Designing a minibinder against a NIPSNAP domain-containing protein

The target is a NIPSNAP domain-containing protein: MPVIFEVLQYTLKKGTGHQFHSVMLNESIPLHVECGLKVVNFGNSLDNSDKYFLIRSFSDIGTMEQKLESFYASDKWRNGPRTAIVSMIEESHRVLLDEFNF

The starting binder has 75 residues: SPPSEEELRRALAESKSKPFRALVRAIIRAAREKGKEEKAREVIRQAFRFIRKLPKSEQQPATLFLLRLAAEVLD

In silico complex, binder last:
């Protein structure tokens, strides 16, 4: 079955990179799993802690759109880590891949 | 691809946390039993909460391990 990968790159407010990672580790990542989202990898950029990446996988684009819409609309997200996470993100960029090989 | 039994055994042997290893075993056992999917989800939640008690250097690797395990045992 085809698999797609969503690669997100965040530019964070200056000096917030480690705080952002703490919210990811403690709240956002566990919530992704609880809500049926598959996270491949995440973390601060090696050369700039205020640059951050998140890689998620989905079976197809339609499923991705449906699951992400449901996740971000959910009370668990909106009443949980959303405020902290959104407050630290200045920019977000997305690349979709249909293969993740080296 | 899901981790093999040998990869799981190797990763578990490298963890010095006996409670974390016990949680991982409980997840695998729950996932193998029919009708136990919600139990597996609950143990996974416990495992994520426990990760916060691990040394800082171990938290990211343990989280990545749980992510792969959850992807294998949950839909």
């Amino acid at each position: 079955m085809p698999v797609i990968f969503e690669v997100l790159q965040y530019t964070l407010k200056k000096g917030t990179g480690h705080q952002f990672h703490s919210v990811m580790l403690n709240e956002s990542i566990p919530l992704h799993v609880e809500c049926g989202l598959k996270v491949v990898n995440f973390g601060n950029s090696l050369d700039n802690s205020d640059k951050y990446f998140l890689i998620r996988s989905f079976s197809d684009i339609g499923t991705m759109e449906q699951k992400l819409e449901s996740f971000y609309a959910s009370d668990k997200w909106r009443n949980g880590p959303r405020t902290a996470i959104v407050s630290m993100i200045e920019e977000s960029h997305r690349v979709l891949l249909d293969e993740f090989n080296f | 691809s899901p981790p093999s039994e040998e990869e799981l055994r190797r990763a578990l042997a490298e963890s010095k946390s006996k409670p974390f290893r016990a949680l991982v075993r409980a997840i695998i056992r729950a996932a193998r039993e029919k009708g136990k999917e919600e139990k597996a989800r609950e143990v996974i939640r416990q495992a994520f909460r426990f990760i916060r008690k691990l040394p800082k250097s171990e938290q990211q690797p343990a989280t990545l391990f749980l992510l792969r395990l959850a992807a294998e045992v949950l839909d």

The site on the target joins a helical stretch, carrying His21, Leu25, Asn26, Ile29, Pro30, Val33 and Glu34, to a loop with Lys38 and Val39 and a strand with Val40, Asn41 and Phe42. The binder meets it with helices 3 and 4. Every structure here, and every judgment of whether an edit helps or harms binding, comes from computation rather than measurement.

1. Does changing the binder's leucine 67 to proline and aspartate 75 to asparagine weaken the interaction? Leu67, in helix 4, rests on the target's Ile29, Val39 and Phe42, while Asp75, at the chain's end, has no lasting contact. Yes, the predicted interaction is much weaker, and no reliable bound arrangement emerges. Proline lacks the backbone hydrogen a helix needs, so it probably distorts helix 4.

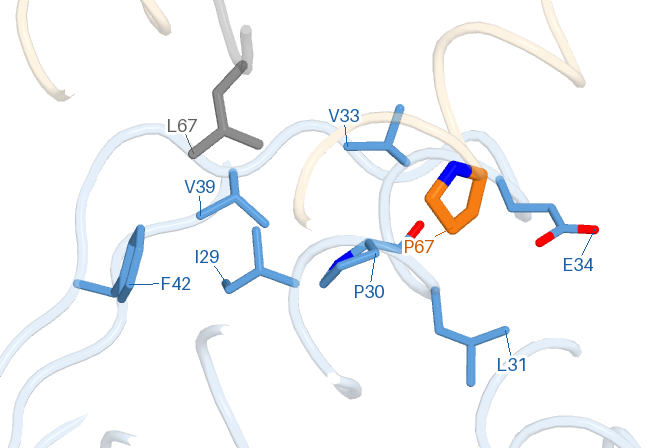
Leucine 67 to proline is overlaid on the earlier pose near target Ile29, Val39 and Phe42, with the old side chain gray, the new one orange and target residues blue. Each close-up shows one of several predicted models, with close polar atoms joined by dashes; the text goes by what most predictions agree on, which may be fewer bonds.

2. Do isoleucine 28 to leucine and glutamine 60 to asparagine make the binder stick better? Ile28, in helix 2, is off the interface; Gln60, in helix 4, lies against target Phe42 and hydrogen-bonds to its backbone and to His21. No, predicted binding is worse, and the binder's placement becomes uncertain. The shorter asparagine may fail to reach those partners.

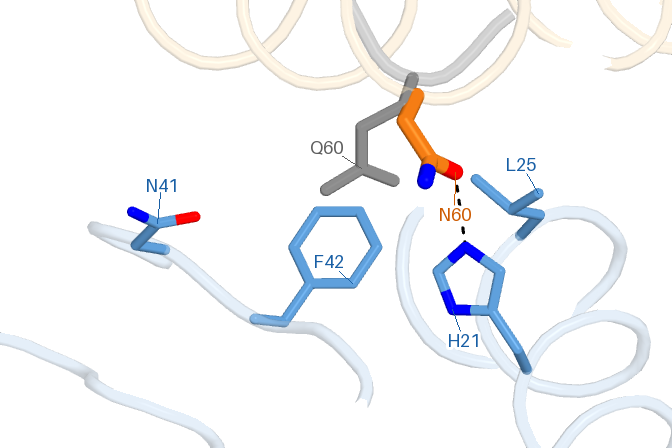
Glutamine 60 to asparagine appears beside target His21 and Phe42.

3. With serine 57 to alanine and glutamine 60 to alanine, would you call the binder stronger or weaker? Both sit in helix 4, but only Gln60 holds the target, at His21 and Phe42. Much weaker, by prediction, so the start remains the running best. No dependable complex forms, perhaps because this version of the binder relies on the glutamine's hydrogen bonds.

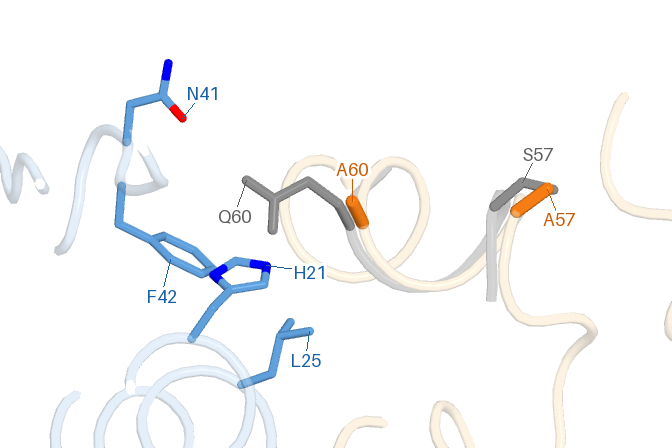
Glutamine 60 to alanine and serine 57 to alanine are shown with target His21 and Phe42.

4. Do alanine 40 to valine and leucine 67 to alanine weaken the interaction? Ala40, in helix 3, has no regular partner, whereas Leu67 covers target Ile29, Val39 and Phe42. No, the modelled interaction tightens, and both edits enter the running best. Ala67 only grazes target Ile29, Val33 and Val39, but binder Arg52 gains a hydrogen bond to the Asn26 backbone, Gln60 settles against His21, and Thr63 against Ile29. A smaller side chain may let the helices seat better, though the valine could contribute.

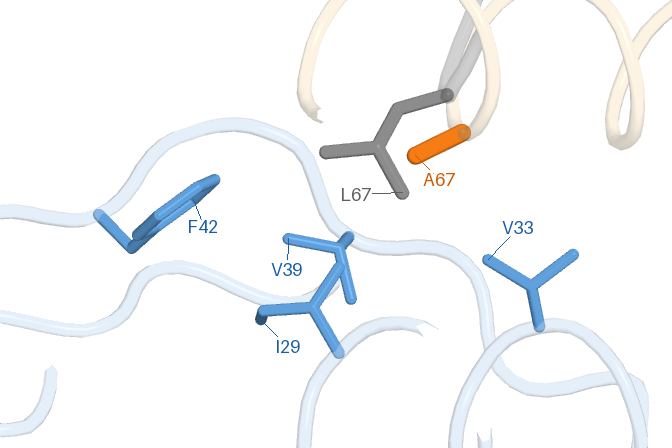
Leucine 67 to alanine faces target Ile29, Val33, Val39 and Phe42.

5. Would arginine 52 to valine and alanine 71 to lysine improve the binder's grip? Arg52, in helix 3, leans on target Asn26 and bonds to its backbone; Ala71, in helix 4, touches target Lys38. No, computed binding is far worse, with no trustworthy placement. Valine cannot supply that side-chain hydrogen bond, and the new lysine may repel Lys38.

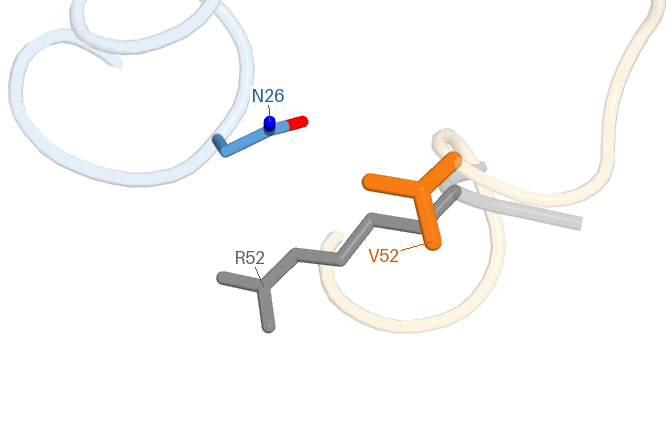
Arginine 52 to valine is drawn with target Asn26.

6. Is the binder stronger or weaker after arginine 52 to asparagine and alanine 67 to tryptophan? Arg52 holds target Asn26, and Ala67 brushes Ile29, Val33 and Val39. Far weaker, the prediction says, and the complex is unresolved. Tryptophan is probably too bulky here, and asparagine may be too short to replace arginine.

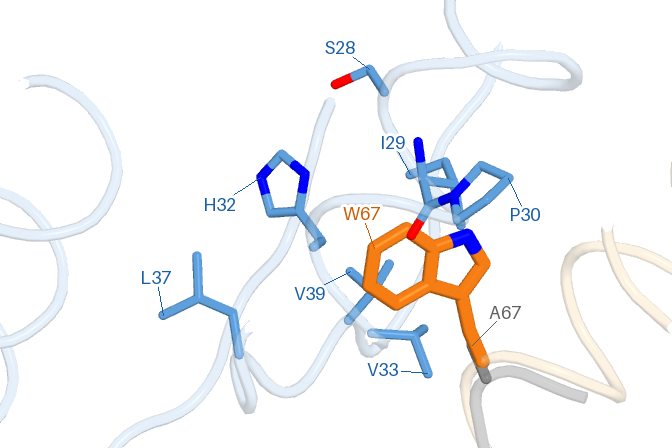
Alanine 67 to tryptophan is overlaid on the earlier pose near target Ile29, Val33 and Val39.

7. Do serine 1 to valine and arginine 68 to aspartate loosen the interaction? Ser1, at the chain's tip, has no steady partner; Arg68, in helix 4, hydrogen-bonds to the backbone of target Val40. Yes, the predicted interaction weakens. Neither new residue holds the target, and binder Gln60 stops resting on His21. Aspartate, short and unable to donate a hydrogen bond, is the likelier cause.

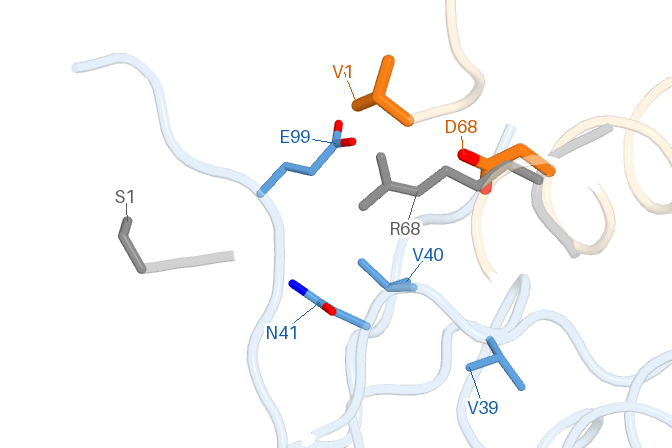
Arginine 68 to aspartate and serine 1 to valine are shown with target Val39, Val40 and Asn41.

8. Does the binder stick better with glutamine 59 to methionine and leucine 64 to phenylalanine? In helix 4, Gln59 skims target Leu25, and Leu64 sits against Asn41 and Phe42. No, expected binding is much worse. Met59 reaches target Leu25 and Asn26, but Phe64 keeps only Phe42, and binder Gln60 loses its hold on Phe42 and its packing against His21. The larger ring may push this part of the helix out of place.

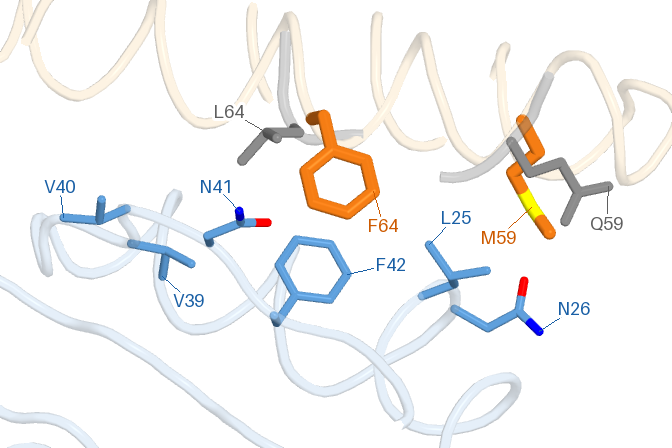
Leucine 64 to phenylalanine and glutamine 59 to methionine appear with target Leu25, Asn26, Asn41 and Phe42.

9. Would serine 15 to phenylalanine and glutamine 60 to alanine give a stronger or weaker binder? Ser15 lies in a loop off the interface; Gln60 touches target His21 and Phe42 and bonds to the latter's backbone. Stronger, as modelled, and both edits join the running best. Ala60 nestles against target Leu25, while Phe15 finds no lasting partner. Alanine 60 fares badly in step 3, so its effect may depend on the surrounding sequence, now including Ala67; the contacts alone do not explain the reversal.

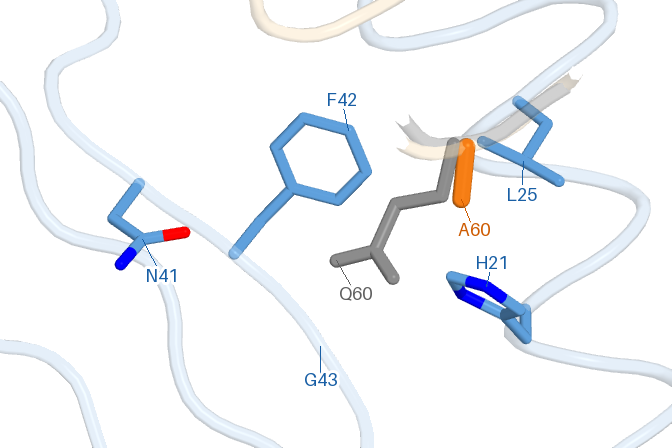
Glutamine 60 to alanine sits near target His21, Leu25 and Phe42.

10. Do arginine 45 to glutamine and alanine 70 to arginine weaken the interaction? Arg45, in helix 3, forms a salt bridge with target Glu34, and Ala70, in helix 4, just reaches Val33. Yes, predicted binding falls sharply, leaving the binder's position in doubt. Glutamine removes the charge pairing, and a long arginine may crowd Val33.

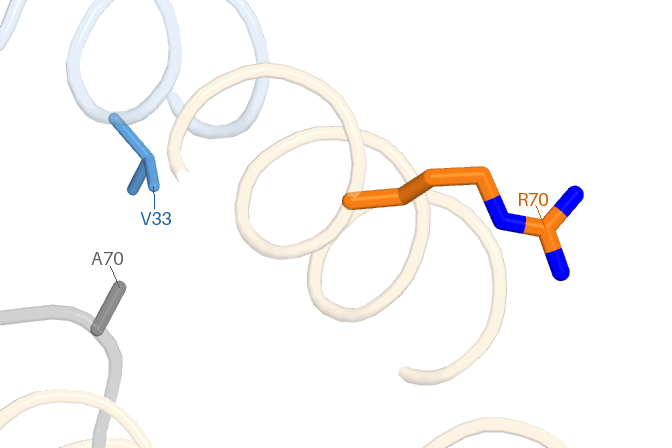
Alanine 70 to arginine is overlaid on the earlier pose beside target Val33.

11. Do arginine 52 to lysine and arginine 68 to glutamine help the binder stick? These arginines hydrogen-bond to target Asn26 and the Val40 backbone, respectively. No, computed binding is worse. Gln68 preserves the backbone bond, but Lys52 touches Asn26 without bonding to it, suggesting that arginine's branched polar tip matters at position 52.

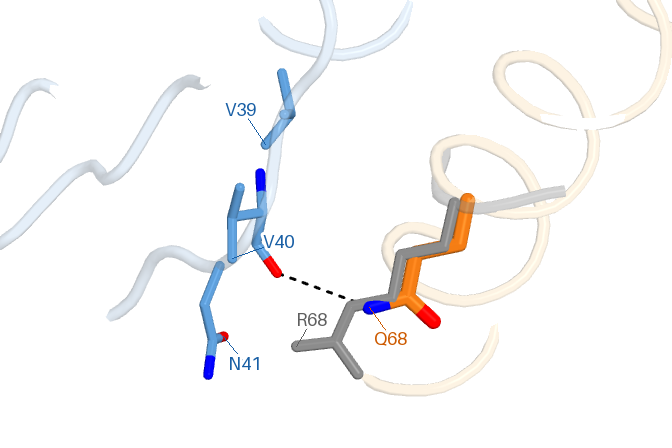
Arginine 68 to glutamine lies alongside target Val39, Val40 and Asn41.

12. After alanine 67 to leucine and alanine 71 to aspartate, is the binder stronger or weaker? Ala67 now rests on target Val39, and Ala71 on Lys38. Much weaker in the prediction, with no convincing bound structure. Although aspartate could in principle pair with Lys38, the restored leucine may prevent close seating; either edit could be responsible.

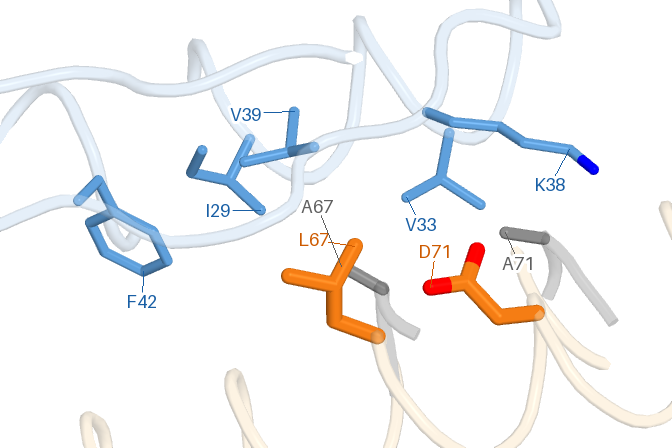
Alanine 67 to leucine and alanine 71 to aspartate face target Ile29, Lys38 and Val39.

13. Does the interaction weaken with alanine 60 to glutamine and leucine 64 to glutamine? Ala60 meets target Leu25, and Leu64 meets Asn41 and Phe42. Yes, the modelled interaction weakens greatly. Gln60 touches Leu25 and recovers its hydrogen bond to His21, yet Gln64 retains only Phe42. Losing leucine's nonpolar fit against the strand probably outweighs the recovered bond.

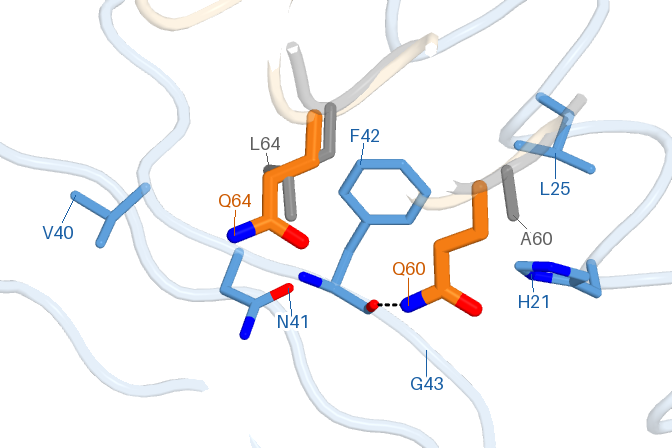
Alanine 60 to glutamine and leucine 64 to glutamine appear with target His21, Leu25, Asn41 and Phe42.

14. Would glutamine 59 to glutamate and leucine 64 to phenylalanine improve binding? Gln59 lightly contacts target Leu25, while Leu64 spans Asn41 and Phe42. No, predicted binding is far worse, and the docking is uncertain. Together with step 8, this suggests that a ring fits position 64 poorly, though the added charge may also hurt.

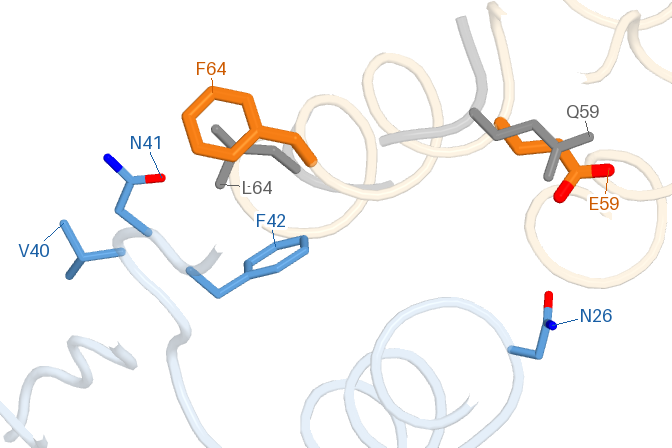
Leucine 64 to phenylalanine and glutamine 59 to glutamate are drawn with target Asn26, Asn41 and Phe42.

15. Would you expect a stronger or weaker binder from phenylalanine 48 to proline and arginine 68 to histidine? Phe48, in helix 3, covers target Pro30 and Val33; Arg68 bonds to the Val40 backbone. Weaker, as computed. His68 bonds to the backbones of target Val39 and Val40, but Pro48 keeps only Pro30. Binder Arg41 and Ile44 settle onto Glu34 and Val33, while binder Ala60 leaves Leu25, Asp75 loses a salt bridge to Lys38, and Arg45 nears the target's like-charged Lys76. Proline may bend helix 3 and shift the whole interface.

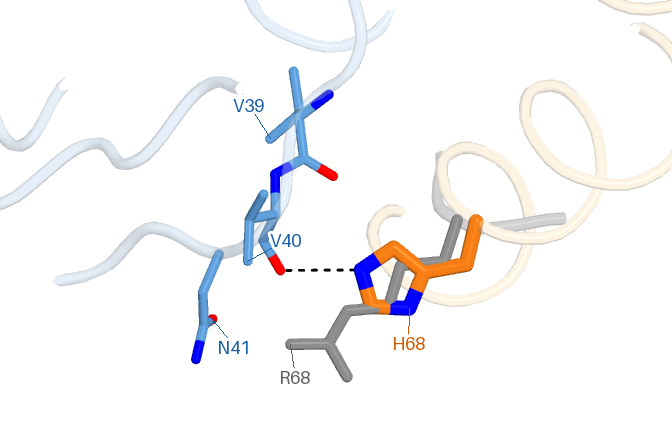
Arginine 68 to histidine is shown beside target Val39, Val40 and Asn41.

16. Do arginine 41 to methionine and threonine 63 to asparagine weaken the interaction? Arg41, in helix 3, grazes target Val33 and Glu34; Thr63, in helix 4, sits among Leu25, Ile29 and Phe42. Yes, predicted binding drops steeply, and no clear pose remains. The more polar asparagine probably suits that hydrophobic patch poorly.

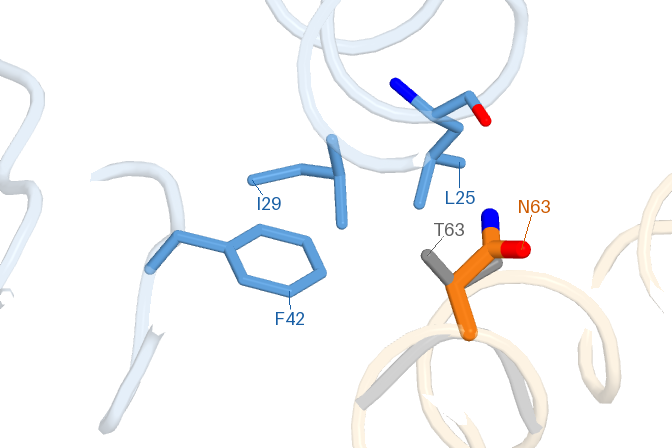
Threonine 63 to asparagine is overlaid on the earlier pose among target Leu25, Ile29 and Phe42.

17. Do arginine 21 to lysine and alanine 71 to serine make the binder stick better? Arg21, in helix 2, is outside the interface, and Ala71 touches target Lys38. Yes, predicted binding improves, and the running best takes both edits. Lys21 stays off the target and Ser71 still rests on Lys38. A small polar group may suit that charged neighbour, but the unchanged contacts do not explain the gain.

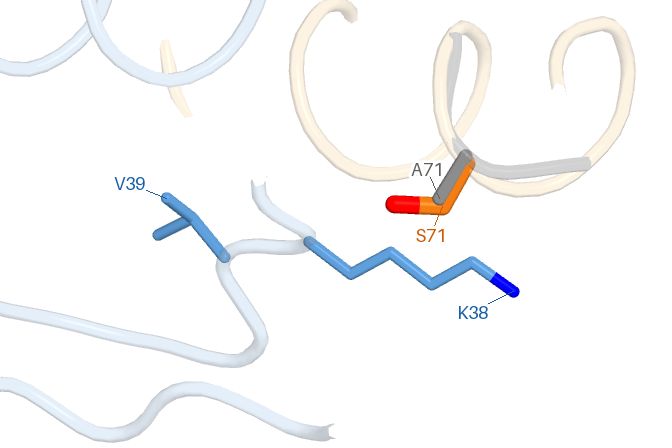
Alanine 71 to serine appears next to target Lys38 and Val39.

18. With isoleucine 44 to alanine and phenylalanine 48 to aspartate, is the binder stronger or weaker? In helix 3, Ile44 brushes target Val33, and Phe48 lies over Pro30 and Val33. Far weaker, by prediction, with no reliable complex. Trading the ring for a charge likely leaves this nonpolar surface without a suitable partner.

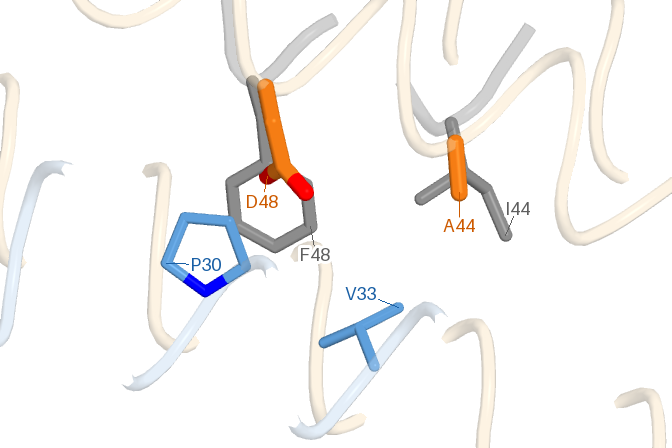
Phenylalanine 48 to aspartate and isoleucine 44 to alanine face target Pro30 and Val33.

The best design overall comes from step 17 and is predicted to bind far better than the start, with a confidently modelled interface. It carries serine 15 to phenylalanine, arginine 21 to lysine, alanine 40 to valine, glutamine 60 to alanine, leucine 67 to alanine and alanine 71 to serine.

Its sequence is: SPPSEEELRRALAEFKSKPFKALVRAIIRAAREKGKEEKVREVIRQAFRFIRKLPKSEQAPATLFLARLASEVLD

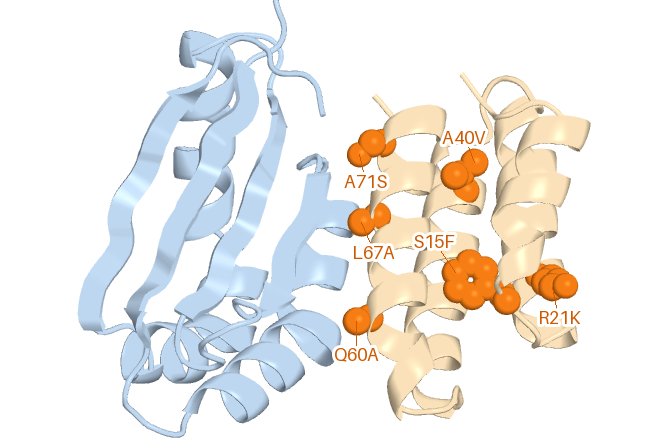
The final complex shows the target in pale blue and the binder in pale orange, with side chains that differ from the start as orange spheres.

What, then, does this target want? The predictions favor nonpolar packing at the centre: binder Phe48 over target Pro30 and Val33, compact Thr63 among Leu25, Ile29 and Phe42, and Leu64 against Asn41 and Phe42. Around it they favor binder arginines, with Arg45 pairing with target Glu34, Arg52 bonding to Asn26, and Arg68 bonding to the Val40 backbone. They also favor small side chains at binder positions 60, 67 and 71, although alanine at 60 succeeds only in a design that already has Ala67.

Because the edits come in pairs, each single preference is an inference. With that caution, the predictions argue against proline in the contacting helices, bulk at binder positions 67, 70 and 71, an aromatic ring at 64, more polar side chains at 48, 63 and 64, and shorter replacements for Arg45, Arg52 and Arg68.